Substitutions in an antibody Fv against a Corynebacterium IrrE-like protein

The target was the IrrE N-terminal-like domain-containing protein from Corynebacterium.

Target sequence, possibly a single domain of the protein: MIDALIDVAEARGYQVRWHLGGPKAAWLPHQRAVTLRHGMSDADTLCALAHELGHAHYGDPPGCDPACEQRADRFAARLLISPVEYAAAERAYGPHAAHIAHELGVTVHLVHVWRTMTHIQITA

Starting Fv, with heavy chain (HC) and light chain (LC) each numbered sequentially: VH: QVQLVQSGAEVKKPGSSVKVSCKASGYTSTFYQDHWVRQAPGQGLEWIGVIYPIFDVIAYNQKFKGRATITADKSTSTAYMELSSLRSEDTAVYYCARIQFIPKRSSYDLDVWGQGTLVTVSS VL: QIQLTQSPSSLSASVGDRVTITCSASSSVSDVYWYQQKPGKAPKAWIYKTSNLESGVPSRFSGSGSGTDYTLTISSLQPEDFATYYCQQYKSLRLTFGGGTKVEIK

Predicted starting complex, target first:
């Protein structure tokens, strides 16, 4: 699945660069690149790449503000978390975000992001 | 869960164009690729191209570049494949098929297929 | 760019026979995917990621391989297994299919 997102980056003319140490990921629009740290879990790598592709999708500047970061997070959540699969995981394992994240193959952070997008609709 | 329903059979003259539609119904995620595959009578499967709708990324088999046009309308959950300058050898069943990306499964198979659309090109 | 060569293109076999179908790639691939197709119907996903059976696929089917050489094996052929089988690979947004192997009654 990580390869499917790498394919997107490359098809849009962006390089995906891997590095040891440093930040998990970065959006480098002036270099036409996205960076990823080696040695992360599959869930961390997938979610980080999806987030940076959110910046690419919206044409964000480097080092964008909190609203821009939130938009990239929401992009990643919509991309990687299915409402049907989320509901099934929640029914099977309860509301604990860590258990749901493990079952869905994503990060806990992204589960929290996804909940902020759909929680109002669920409670209404 | 997802079903792909294609437009009906078509009979076309050489030199004309055909546009086949593929409507997704049921639950759909945004993380998928829609592929187009054809099969001439008695022949194997031939890949035409792909669209990745959320990213507006499209790729074609080089054989069809210049004749095939793949598009999607996200508001109607419908993908389209148009083939121009039709020849008799374009007579085939045209399939749409989907790769659904699920993080936990992480596979690249066409797990959902449309019913197929027969396109017959004859004078 | 990557070509898949299936062998044989067709075979005749009897119920109960062990059947092996090969799929050879022109360069190394990560995995191969298998489809079963019966006349007049769309292909069905059959084996994913080289060796994993799709839901409802009988345990007499198995897949194996790595690098350039992959196989689908039916340990004891049944009447419902007479079909055409296709292998597929995915790389860089592109799919390639093998030419197919038609399994027929002897």

All structures and outcomes here were predicted computationally, and none was tested at the bench.

The first candidate was HC F101->K, in CDR-H3, where the phenylalanine lay against M1 and A4 at the target's N-terminus. It underperformed the starting baseline in silico by a wide margin. The variant could not be placed reliably on the target, so its contacts were unknown. Probably a charged side chain was a poor partner for the nonpolar methionine and alanine.

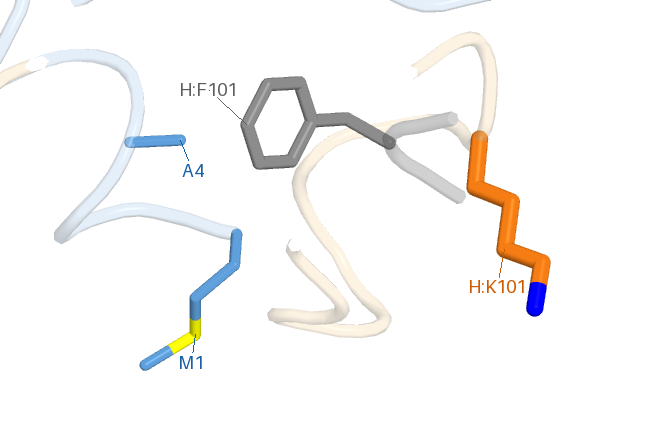
HC F101->K beside target M1 and A4, with the old side chain in gray, the new one in orange and target residues in blue. Here and below, any dashes link polar atoms that lie close in one sampled model; some don't hold up in repeat predictions, and the text doesn't count them.

Further along CDR-H3, HC Y108->R replaced a tyrosine that rested on target A4 and hydrogen-bonded to the backbone of M1 and A4. Predicted binding was weaker. The arginine formed a salt bridge with target D3 instead, but that ion pair apparently did not repay the lost packing and hydrogen bonds.

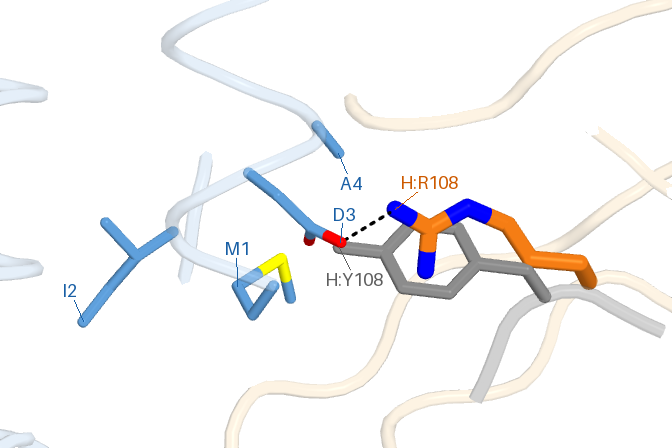
HC Y108->R with target M1, I2, D3 and A4.

In CDR-H2, HC F55->R changed a residue that packed against target L5, V8, F75 and L79 and made a backbone hydrogen bond to R12. This candidate had far weaker predicted binding than the baseline. No trustworthy binding geometry emerged, and the likely problem was the cost of putting a charge into so hydrophobic a patch.

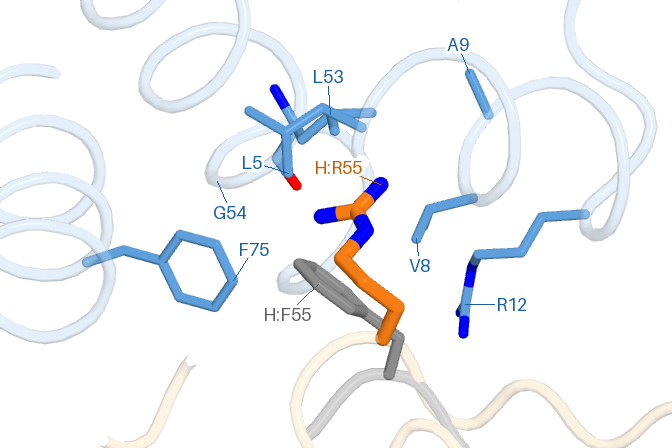
HC F55->R laid onto the earlier design's pose, among target L5, V8, R12, L53 and F75.

HC F55->I put a beta-branched aliphatic residue where the same ring had met target L5, V8, F75 and L79. It underperformed heavily in silico, and again the placement on the target was uncertain. Hydrophobicity alone seemed insufficient here, which suggested that the ring's reach or shape mattered.

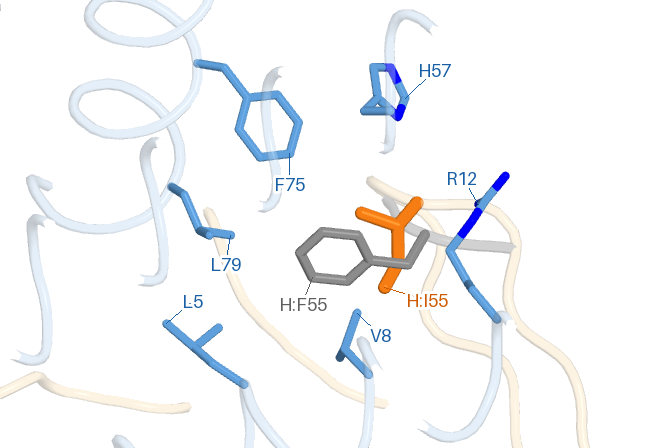
HC F55->I with target L5, V8, R12, H57, F75 and L79.

The next candidate, HC F55->L, offered that hydrophobic patch a side chain branching one carbon further out than isoleucine. Predicted binding was weaker than with the baseline phenylalanine. Leucine kept target V8, F75 and the backbone bond to R12, but missed L5 and L79. It probably mimicked the base of the ring better than isoleucine did, while still leaving the site underfilled.

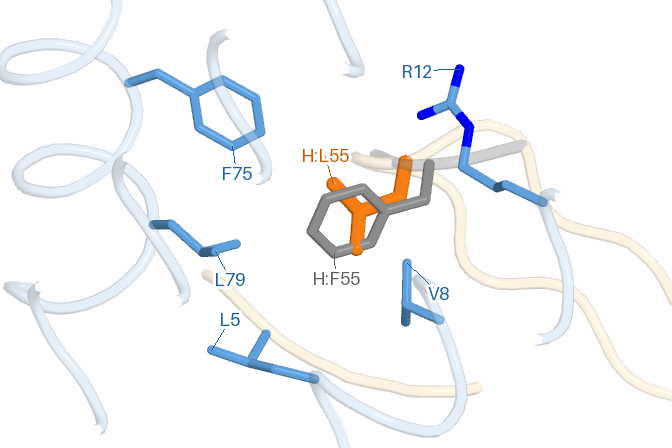
HC F55->L with target L5, V8, R12, F75 and L79.

Back in CDR-H3, HC I102->T replaced an isoleucine that only grazed target M1 and E85. The candidate outperformed the starting design in silico and became the baseline. Threonine settled against target E85 and HC K104 gained contact with target G105, although HC F31 and Y108 gave up some interactions. A smaller, polar side chain plausibly made a better neighbor for the glutamate.

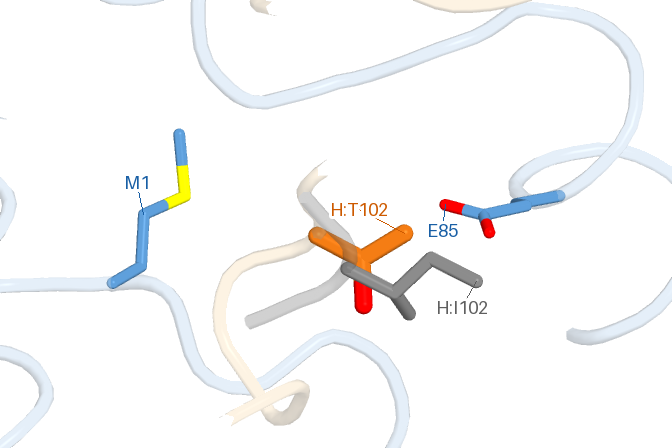
HC I102->T with target M1 and E85.

On that background, HC I54->V removed one carbon from a CDR-H2 residue that leaned on target L79. Predicted binding was essentially unchanged, and the baseline kept its isoleucine. Valine touched target F75 instead, while HC T30 picked up target L79, which looked like an even trade.

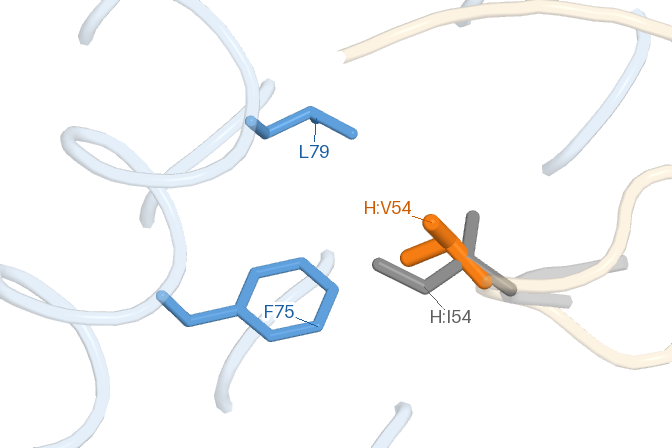
HC I54->V with target F75 and L79.

HC K104->A truncated a CDR-H3 lysine that hydrogen-bonded to the backbone of target H102 and ran along E103, L104 and G105. In silico, it underperformed the baseline. Alanine merely brushed target E103 and L104. Because the hydrogen bond and most of the packing went together, the cost could have come from lost bulk as much as from the lost amino group.

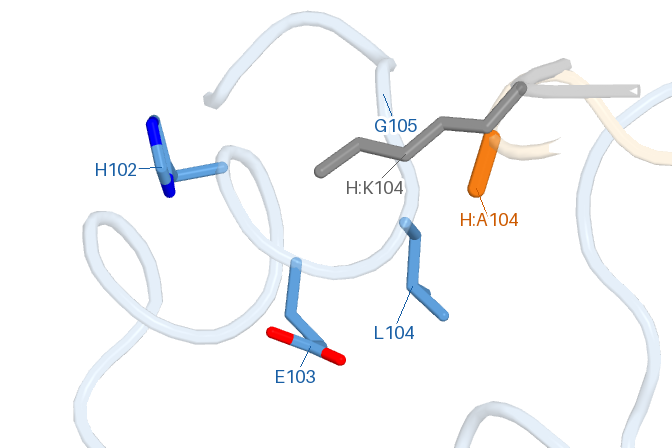
HC K104->A with target H102, E103, L104 and G105.

In CDR-H1, HC Q33->F changed a glutamine that had no consistent contact with the target. Predicted binding was stronger, so the substitution joined HC T102 in the baseline. The new ring lay on target A4 and V8, and LC Y90 regained a hydrogen bond to target D7, though HC I54 and F55 slipped off target L79. The gain most likely came from covering more of the nonpolar face of the target's first helix.

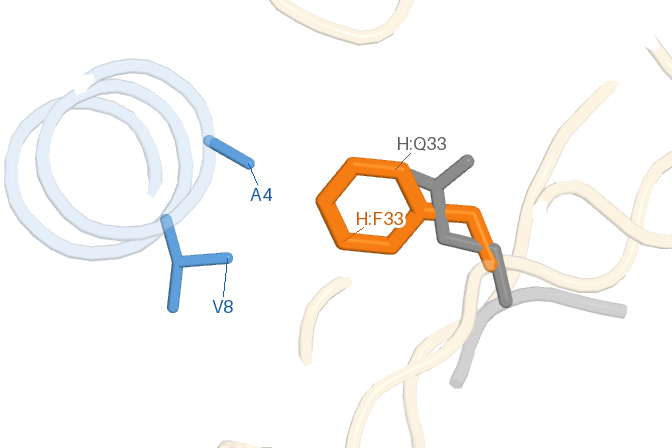
HC Q33->F with target A4 and V8.

Three substitutions then came together in HC Y52->I/I54->V/K104->I. In the baseline, the tyrosine touched target V8 and the isoleucine now touched target F75. The lysine lay along target E103, L104 and G105, hydrogen-bonding to the backbone of H102 and E103. The combination outperformed the baseline in silico, and all three were carried forward.

HC I52 still met target V8, HC V54 met target L79, and HC F55 recovered target L5 and L79. HC I104 lacked the lysine's hydrogen bonds and only skimmed the target loop, and a few contacts elsewhere were lost, including that of HC F33 with target A4. Better seating of CDR-H2 may have outweighed these losses, but no single substitution could be credited. The valine had been neutral when tried alone on an earlier baseline.

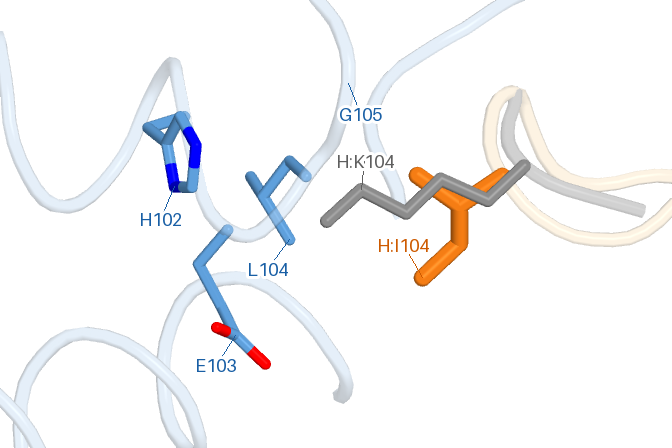
HC K104->I with target H102, E103, L104 and G105.

Another triple followed, HC F33->L/V57->T/P103->Y. The phenylalanine had rested on target V8 and the valine on target R12, while the proline nestled among target M1, L46, L80, G105 and V106. Predicted binding was much weaker, and the baseline stood. Leucine made no lasting contact, threonine only grazed the target, and tyrosine lay along target E103, L104 and G105, away from the proline's hydrophobic partners. HC I52 also lost target V8. The tyrosine may have been too large for the proline's niche, but the loss of cover over V8 could equally have been responsible.

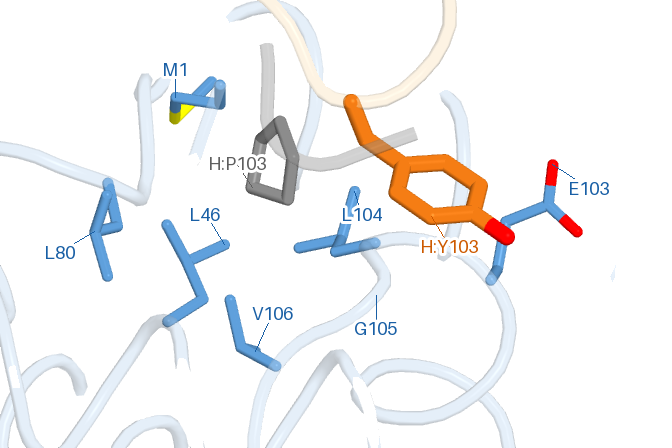
HC P103->Y with target M1, L46, L80 and E103 through V106.

In CDR-L3, LC Y90->F removed the hydroxyl from a tyrosine that both touched target D7 and hydrogen-bonded to it. This candidate underperformed in silico. The remaining ring made only glancing contact with the aspartate, suggesting that the hydroxyl's bond to the carboxylate was the useful part.

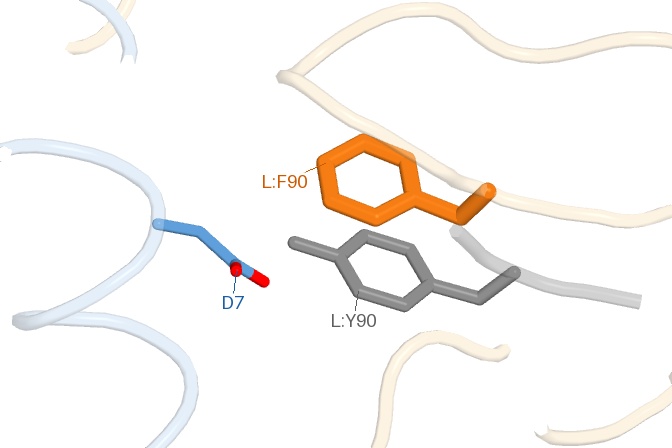
LC Y90->F beside target D7.

Nearby, LC L93->A shortened a leucine that also sat against target D7. The result was weaker predicted binding. Alanine scarcely reached the aspartate and LC Y90 lost its hydrogen bond to it, although LC S92 gained one to target E10. The leucine may therefore have helped hold the aspartate and tyrosine in register.

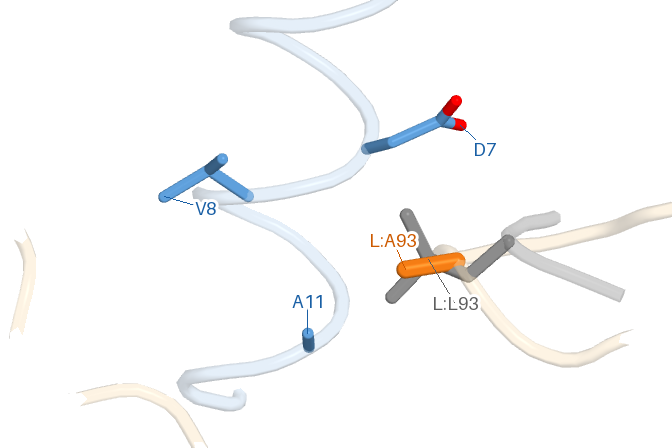
LC L93->A with target D7, V8 and A11.

HC F31->E, in CDR-H1, replaced a ring surrounded by target M1, A4, L5, V8 and L79. In silico, the candidate underperformed the baseline severely. Glutamate retained only target L79, while HC Y27 lost its hold on target S82 and HC T30 its packing against target R78. A carboxylate was presumably costly to bury there and could not supply the ring's nonpolar surface.

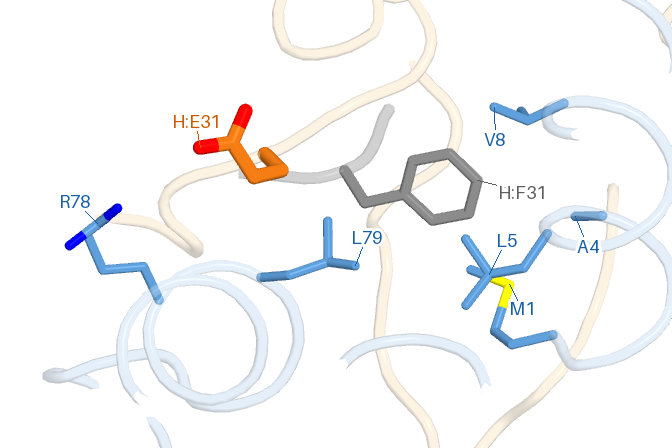
HC F31->E with target M1, A4, L5, V8, R78 and L79.

The best design overall carried HC Q33->F/Y52->I/I54->V/I102->T/K104->I with an unchanged LC. It far outperformed the starting Fv in silico, and its interface was predicted with confidence.

Its sequence was: VH: QVQLVQSGAEVKKPGSSVKVSCKASGYTSTFYFDHWVRQAPGQGLEWIGVIIPVFDVIAYNQKFKGRATITADKSTSTAYMELSSLRSEDTAVYYCARIQFTPIRSSYDLDVWGQGTLVTVSS VL: QIQLTQSPSSLSASVGDRVTITCSASSSVSDVYWYQQKPGKAPKAWIYKTSNLESGVPSRFSGSGSGTDYTLTISSLQPEDFATYYCQQYKSLRLTFGGGTKVEIK

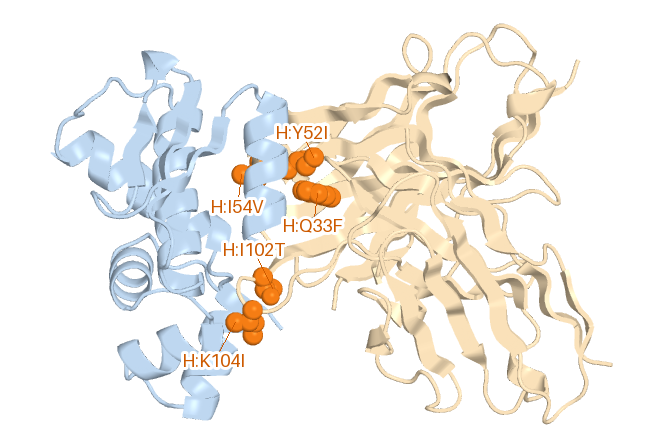
The whole final complex, with the target in pale blue, the binder in pale orange and side chains that differ from the start as orange spheres.

Taken together, the predictions favored a binder that covered the hydrophobic surface formed by target M1, A4, L5, V8, F75 and L79. Phenylalanines at HC 31, 55 and 101 carried that interface, and another at HC 33 extended it. Aliphatic residues at HC 52 and 54 fitted alongside them, and the compact HC P103 occupied the niche by target L46 and L80, although support for those choices came from combined substitutions.

Around this core, the predictions favored particular polar groups: threonine at HC 102 beside target E85, tyrosine at HC 108 against the target's N-terminal backbone, and tyrosine at LC 90 bonded to target D7, with leucine at LC 93 next to it. HC Y27 and T30 added modelled hydrogen bonds but were never varied. HC 104 did not appear to need a charge, since isoleucine was accepted in combination, though alanine alone underperformed. The changes to avoid, on these predictions, were charges at HC 31, 55 or 101, aliphatic replacements for HC F55, trading the HC Y108 contacts for a salt bridge, and trimming the LC side chains around target D7.